# Designing a minibinder against a VOC domain-containing protein

A loop valine sits at the centre of this site on a VOC domain-containing protein from Gammaproteobacteria, offering a small hydrophobic knob to a binder. A loop rich in acidic residues and a helix lie close by.

Target sequence: MPVLNFGQPDGGVIQTAFITDDIQKSMAQFTRQLNVGPWFLFENFELNDLIYKGQPADFAVNLALANCGHMQFELIQPLDDKPSPYREVSRDSGWCFHHHAVAATDFEHSCAHYASQGFEKVLTCSVAVGGRAAYFDTRGSVFGMIEVVEMTSAVERLWTDIRHAAVGWDSSEPVRTPD

The binder has 64 residues in three helices and starts as: MTKLQREVAMMREFLERSLAKGVYPRENIEALLRMLDEAERDDDLELLIDAFGKALAMVSKGRR

Modelled complex:
């Protein structure tokens, strides 16, 4: 069953995301402690057209996605010290919560929804192979930022496959990479 | 513009910029661009999704 038809409303929260200094350790801890997995790891994930607080940006990350039921978990490991929304939170213990994500079938409409409430759009980007994302600074409202993710056909298929891999998962091959 | 045409255009823009920068093997990018041309011509969503998966694999391998 596709992720958007899992009973979540359009524009509802579909992901919770964390920044980590050690993505390998964090994946293992989420699997061990919360039964989240299998993880799909995207090393040096391509982000394009990065605009951070109105300025071109050039930062790099490792990124991992996994499901437990309908909840998707994202881990983001910054690979440099360049300005980014991921550096706006303290990682005193090596990790921290960063954002919720909402899936948008109408990206422009969803972004307008948050902008009309006065939330600052702190980052926009294009993911390397399709889709747009935008981060809004909602930390005064919902404990973290909100990422609006454009749910293109390909991104929806990818996220559906990740969710499906978690169904009845026997803990084998806990970290997978794209082929 | 249809949803498929918009999605093809987004991925084509990425691939064309990548070709100009020379970051990934040229023949890989050109093969993906031909897949996008075919997907758009034939209104073939599954071919677009296949191109997406191959592009994602290319980006991962090209950085290791």
């Amino acid at each position: 069953m596709p992720v958007l038809n899992f009973g979540q409303p359009d524009g509802g929260v579909i992901q919770t995301a964390f920044i980590t200094d050690d993505i390998q350790k964090s994946m293992a801890q989420f699997t061990r402690q919360l039964n989240v997995g299998p993880w799909f790891l995207f090393e040096n994930f391509e982000l394009n057209d990065l605009i951070y607080k109105g300025q071109p940006a050039d930062f790099a990350v490792n990124l991992a996605l996994a499901n437990c039921g309908h909840m998707q978990f994202e881990l983001i490991q910054p690979l440099d010290d360049k300005p980014s929304p991921y550096r706006e939170v303290s990682r005193d213990s090596g990790w921290c919560f960063h954002h919720h994500a909402v899936a948008a079938t109408d990206f422009e409409h969803s972004c307008a929804h948050y902008a009309s409430q006065g939330f600052e759009k702190v980052l926009t980007c294009s993911v390397a192979v399709g889709g747009r994302a935008a981060y809004f600074d909602t930390r005064g409202s919902v404990f973290g930022m909100i990422e609006v993710v454009e749910m293109t056909s390909a991104v929806e298929r990818l996220w559906t496959d990740i969710r499906h891999a978690a169904v009845g998962w026997d803990s084998s091959e806990p970290v997978r990479t794209p082929d | 513009m249809t949803k498929l045409q918009r999605e093809v255009a987004m991925m084509r823009e990425f691939l064309e910029r990548s070709l100009a920068k020379g970051v990934y093997p040229r023949e890989n990018i050109e093969a993906l661009l031909r897949m996008l041309d075919e997907a758009e011509r034939d209104d073939d969503l599954e071919l677009l999704i296949d191109a997406f998966g191959k592009a994602l694999a290319m980006v991962s391998k090209g950085r290791r």

All structures here are computed, and every effect reflects how a prediction rates the interface, with nothing measured.

That valine is target Val129, initially covered by binder Phe14 from helix 1 and Phe52, Ala55 and Leu56 from helix 3. Each mutant is made from, and compared with, the best design so far, called the baseline.

## The target's acidic loop

With arginine in place of Glu13, in binder helix 1, predicted affinity rises. The glutamate has no steady partner, whereas the arginine forms a salt bridge with target Asp49, which binder Arg17 also engages. Turning a negative charge positive beside a carboxylate is the likely benefit. Arg13 enters the baseline.

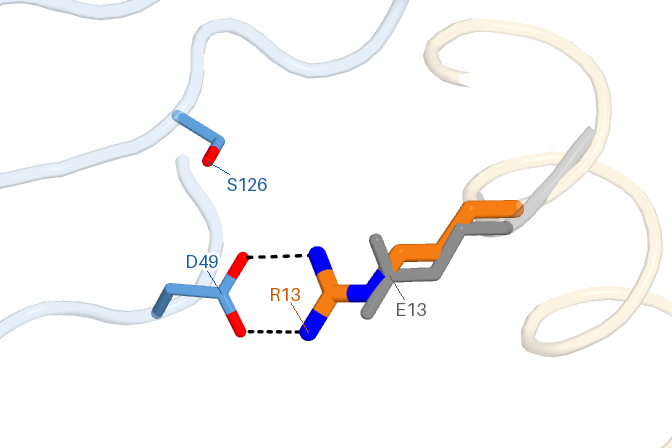
Arginine in place of binder Glu13, with the old side chain gray, the new one orange, and target Asp49 and Ser126 blue. In every panel, a dashed line is a polar contact in that particular model; only those that persist from model to model count as bonds in the text.

Leucine in place of Met11 in helix 1, together with asparagine in place of Val59 in helix 3, gives a large predicted loss. Both original residues only graze the target. Leu11 now rests on target Val129 and Asn59 on target Glu46, but amid other shifts, binder Phe14 and Ala55 lose Val129. A polar amide may suit this hydrophobic spot poorly, though the two replacements cannot be judged separately. Neither is kept.

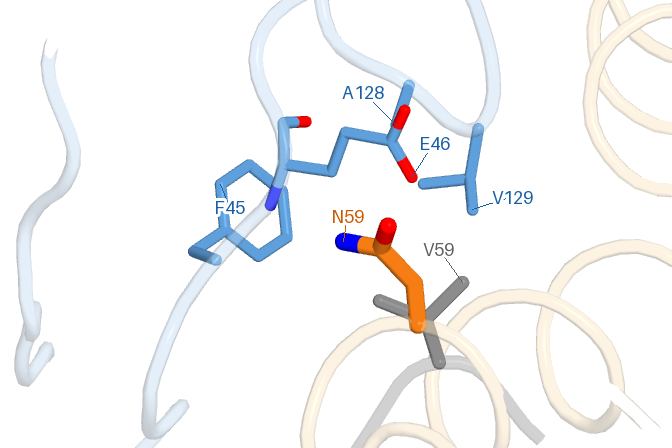
Asparagine in place of binder Val59, with target Phe45, Glu46, Ala128 and Val129.

The mutant with asparagine in place of Tyr24, in the loop after binder helix 1, ranks far worse. The tyrosine lies against target Glu46 and hydrogen-bonds to it, while the mutant cannot be placed reliably on the target. Asparagine can also donate a hydrogen bond, but probably lacks the reach and the ring's packing surface.

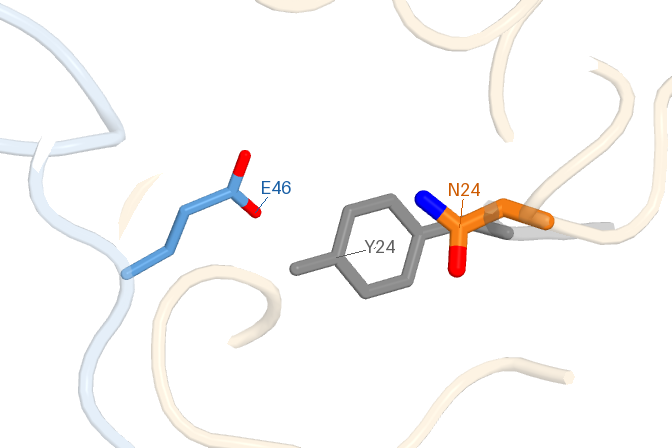
Asparagine in place of binder Tyr24, laid onto the baseline pose, with target Glu46.

## The target's helix and the binder's framework

Glutamine in place of Ile49, in binder helix 3, makes predicted binding much weaker. The isoleucine packs against target Arg157, and with glutamine no convincing complex emerges. Arginine has a hydrocarbon stem beneath its charged tip, which plausibly favors a nonpolar neighbour.

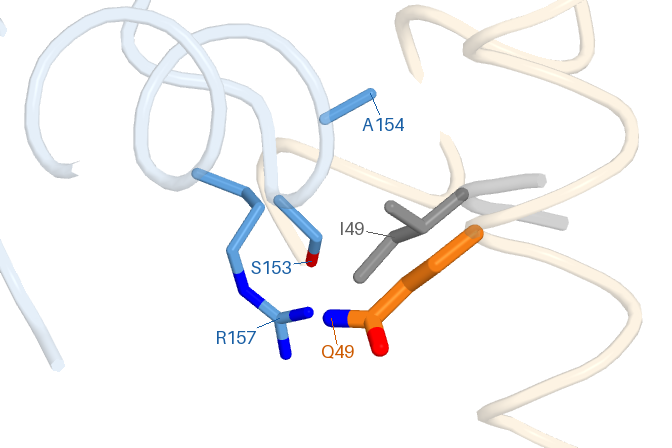
Glutamine in place of binder Ile49, laid onto the baseline pose, with target Ser153, Ala154 and Arg157.

Predicted affinity falls with glutamate in place of Ala31, in binder helix 2. Neither residue makes a steady contact with the target, so the contacts do not explain the loss.

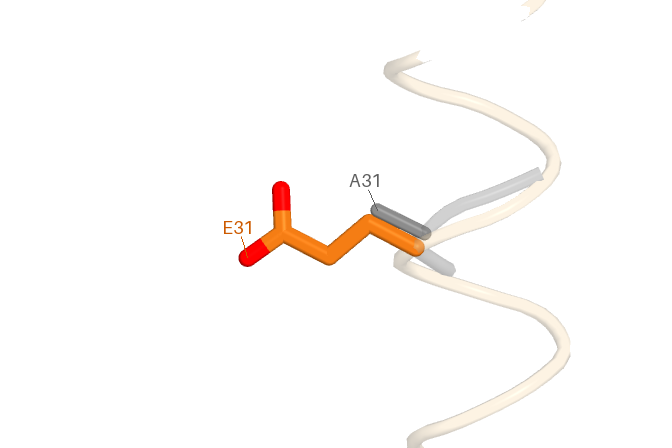
Glutamate in place of binder Ala31, with no target residue close enough to draw.

Lysine in place of the binder's own Glu46, in helix 3, ranks far worse. The glutamate forms a salt bridge with target Arg157, whereas the mutant's position on the target is uncertain. Reversing the charge probably turns an attraction into a repulsion.

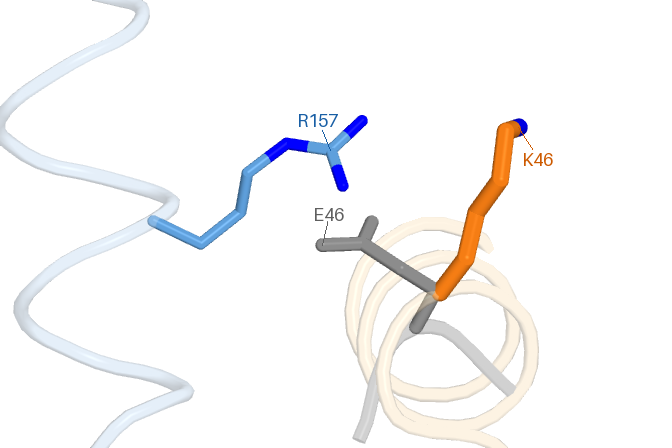
Lysine in place of binder Glu46, with target Arg157.

Phenylalanine in place of Gly53, further along helix 3, brings a predicted gain. Glycine makes no steady contact, but the ring packs against target Arg157 and Leu158, and binder Arg64 also picks up target Asn44. The ring appears to cover unused surface, and replacing a flexible glycine may steady the helix too. Phe53 joins Arg13 in the baseline.

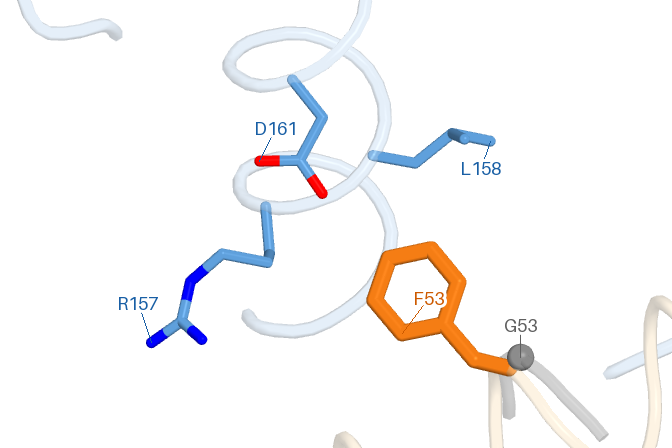
Phenylalanine in place of binder Gly53, with target Arg157, Leu158 and Asp161.

On this new baseline, lysine in place of binder Glu46 makes predicted affinity fall steeply. Once more, a design with a salt bridge to target Arg157 gives way to one with no dependable placement. The added packing from Phe53 evidently cannot offset the reversed charge.

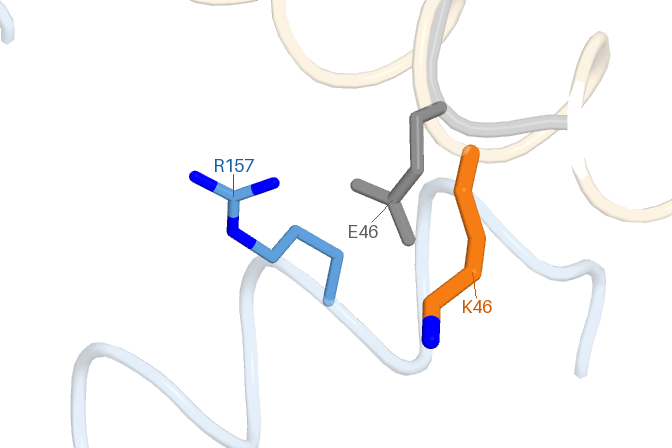
Lysine in place of binder Glu46, shown beside target Arg157.

Isoleucine in place of Leu47 and tyrosine in place of Phe52, both in helix 3, leave predicted binding about the same. Position 47 has no steady target contact either way. Tyr52 keeps the ring's contacts with target Val129 and Ala154 but gives up Leu158. Elsewhere, binder Arg63 gains a hydrogen bond to the backbone of target Asn44, while binder Met10, Tyr24 and Arg64 lose some packing. The shifts may cancel, and the baseline stands.

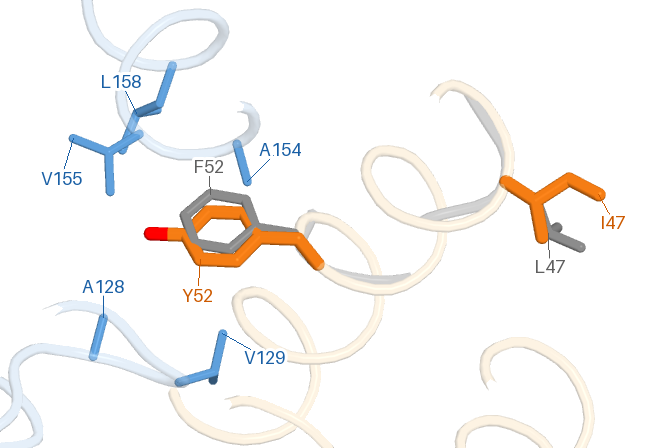
Tyrosine in place of binder Phe52 and isoleucine in place of Leu47, with target Val129, Ala154 and Leu158.

## Around the ends of the binder's helices

A large predicted loss follows from leucine in place of Arg63, at the end of helix 3. In the baseline, this arginine lies along target Glu46 and forms a salt bridge with it. The mutant has no trustworthy binding arrangement, which suggests that this acidic edge needs the charge that leucine lacks.

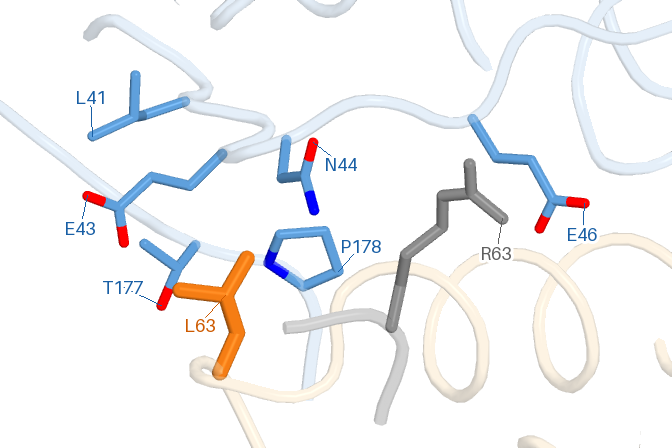
Leucine in place of binder Arg63, laid onto the baseline pose, with target Glu43, Asn44, Glu46 and Pro178.

Serine in place of Lys3, near the start of helix 1, ranks worse. Both residues merely brush target Ser153. Binder Glu7 gains a hydrogen bond to the backbone of target Ala154 and binder Arg64 loses target Asn44, which offers no clear explanation.

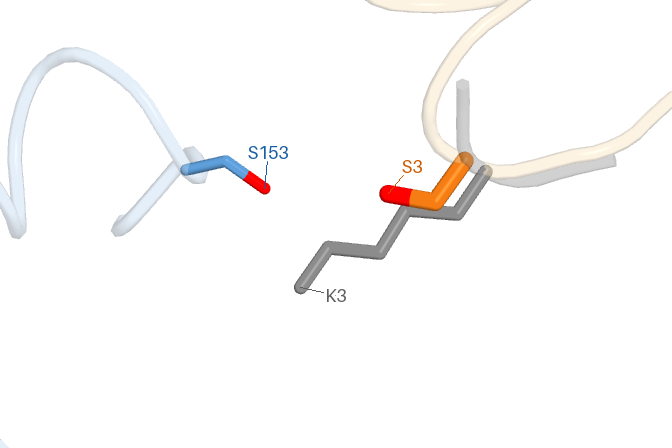
Serine in place of binder Lys3, with target Ser153.

With valine in place of binder Glu46, predicted binding is much weaker. The salt bridge to target Arg157 disappears, valine finds no steady partner, and binder Tyr24 and Arg64 lose packing. Since an uncharged residue also fares badly, the lysine results probably reflect the missing salt bridge and not just repulsion.

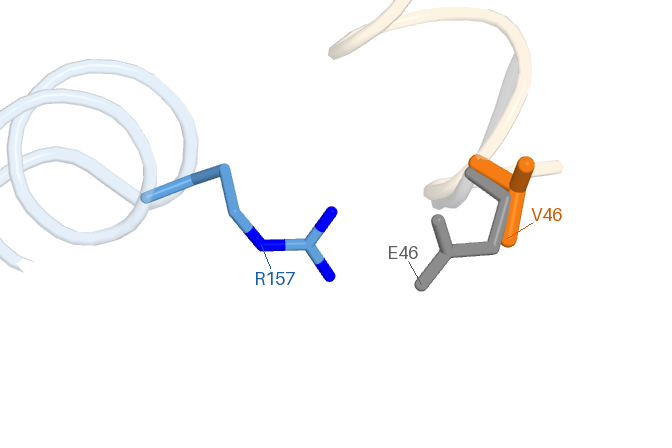
Valine in place of binder Glu46, with target Arg157.

## The hydrophobic centre and its rim

Glutamate in place of Asp50, combined with tyrosine in place of Phe52, ranks better. Position 50, in helix 3, has no steady target contact before or after. Tyr52 again holds target Val129 and Ala154 without Leu158, and binder Val59 now settles against Val129, while binder Met10 and Tyr24 lose packing. Glutamate generally suits a helix better than aspartate, which may help, but neither replacement is tested alone, so the gain belongs to the pair. Both enter the baseline.

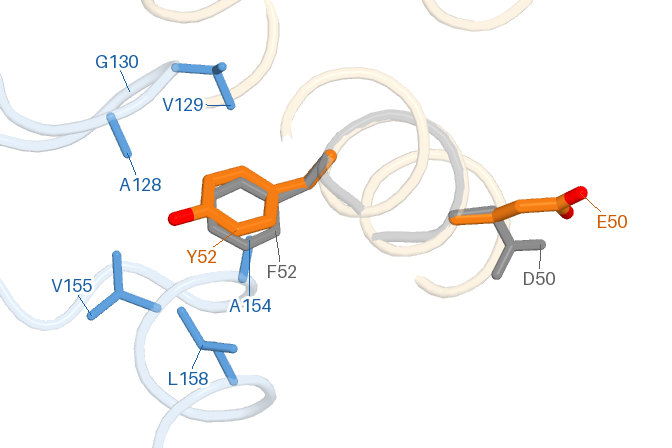
Tyrosine in place of binder Phe52 and glutamate in place of Asp50, with target Val129, Ala154 and Leu158.

Leucine in place of binder Lys3 makes predicted affinity fall sharply. The lysine only skims target Ser153, yet the mutant cannot be docked with confidence. Serine and leucine both remove a positive charge, which might matter near an acidic target, but the contacts leave the cause open.

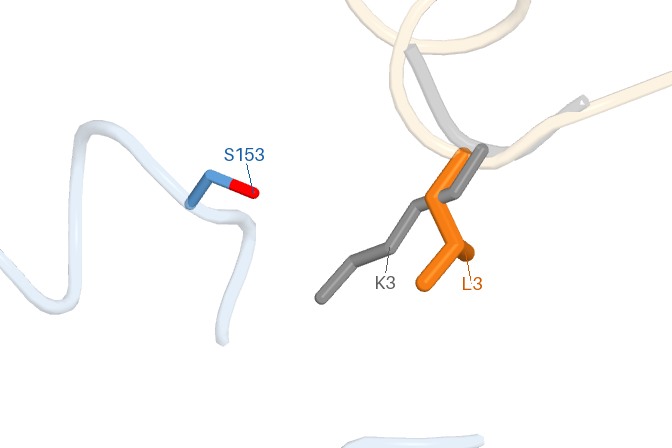
Leucine in place of binder Lys3, laid onto the baseline pose, with target Ser153.

Isoleucine in place of Leu56, in helix 3, gives a predicted loss. Leucine touches target Phe42 and Leu158, whereas isoleucine keeps Phe42 and trades Leu158 for Pro178. Binder Phe14 gains target Asn48, but binder Val59 leaves target Val129. The two side chains are isomers, so branching nearer the backbone probably fits less well here.

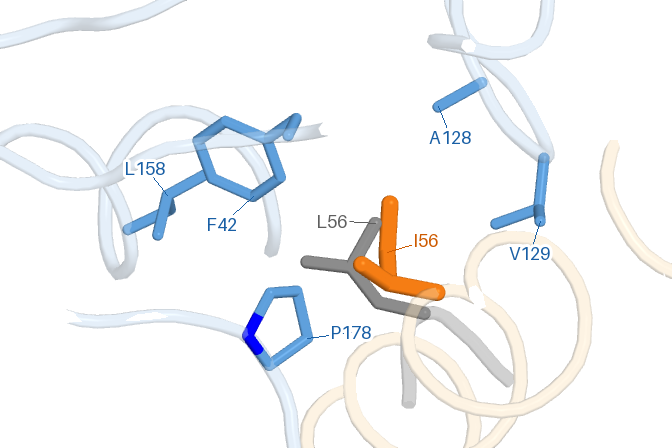
Isoleucine in place of binder Leu56, with target Phe42, Val129, Leu158 and Pro178.

The mutant carrying lysine in place of binder Val59 ranks far worse. Valine packs against target Glu46 and Val129, and with lysine the complex is no longer well defined. Despite the nearby carboxylate, this spot seems to prefer a compact nonpolar residue, which also fits the earlier mutant containing Asn59.

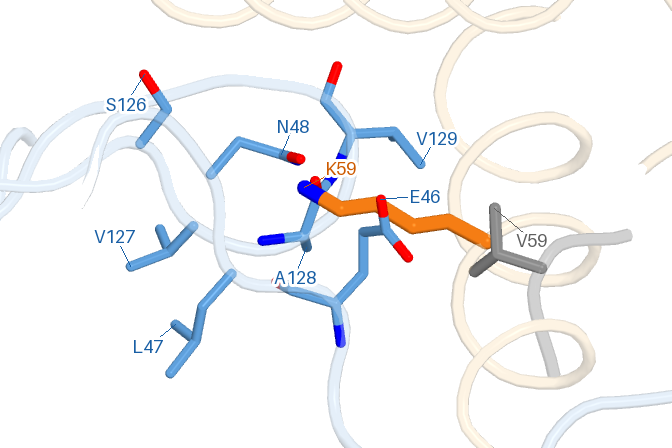
Lysine in place of binder Val59, laid onto the baseline pose, with target Glu46, Asn48, Ala128 and Val129.

## The whole interface

The best design carries Arg13, Glu50, Tyr52 and Phe53. It ranks far better than the start, and its interface is predicted with confidence.

Final sequence: MTKLQREVAMMRRFLERSLAKGVYPRENIEALLRMLDEAERDDDLELLIEAYFKALAMVSKGRR

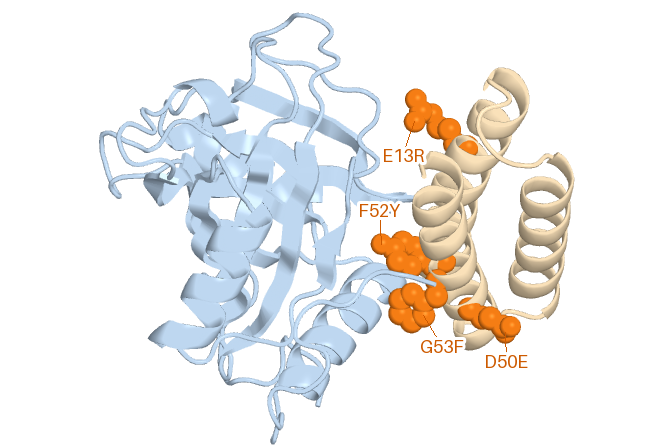
The final complex, with the target pale blue, the binder pale orange and the side chains that differ from the start as orange spheres.

The predictions favor a hydrophobic face on binder helix 3: isoleucine at 49 and phenylalanine at 53 against target Arg157, an aromatic ring at 52 over target Val129 and Ala154, leucine at 56 against target Phe42 and Leu158, and a compact valine at 59. Tyrosine at 52 is favored in company with glutamate at 50. Binder Phe14 and Glu7 add packing and hydrogen bonds respectively, though no mutant tests them.

Around that face, the predictions favor complementary polar groups: binder arginines at 13 and 17 for target Asp49, Tyr24 and Arg63 for target Glu46, and a glutamate at binder position 46 for target Arg157. They disfavor removing the charge at binder position 46 or 63, shortening Tyr24, putting polar side chains at 49 or 59, and changing the branching at 56. They also favor keeping binder Lys3 and Ala31, for reasons the contacts do not reveal.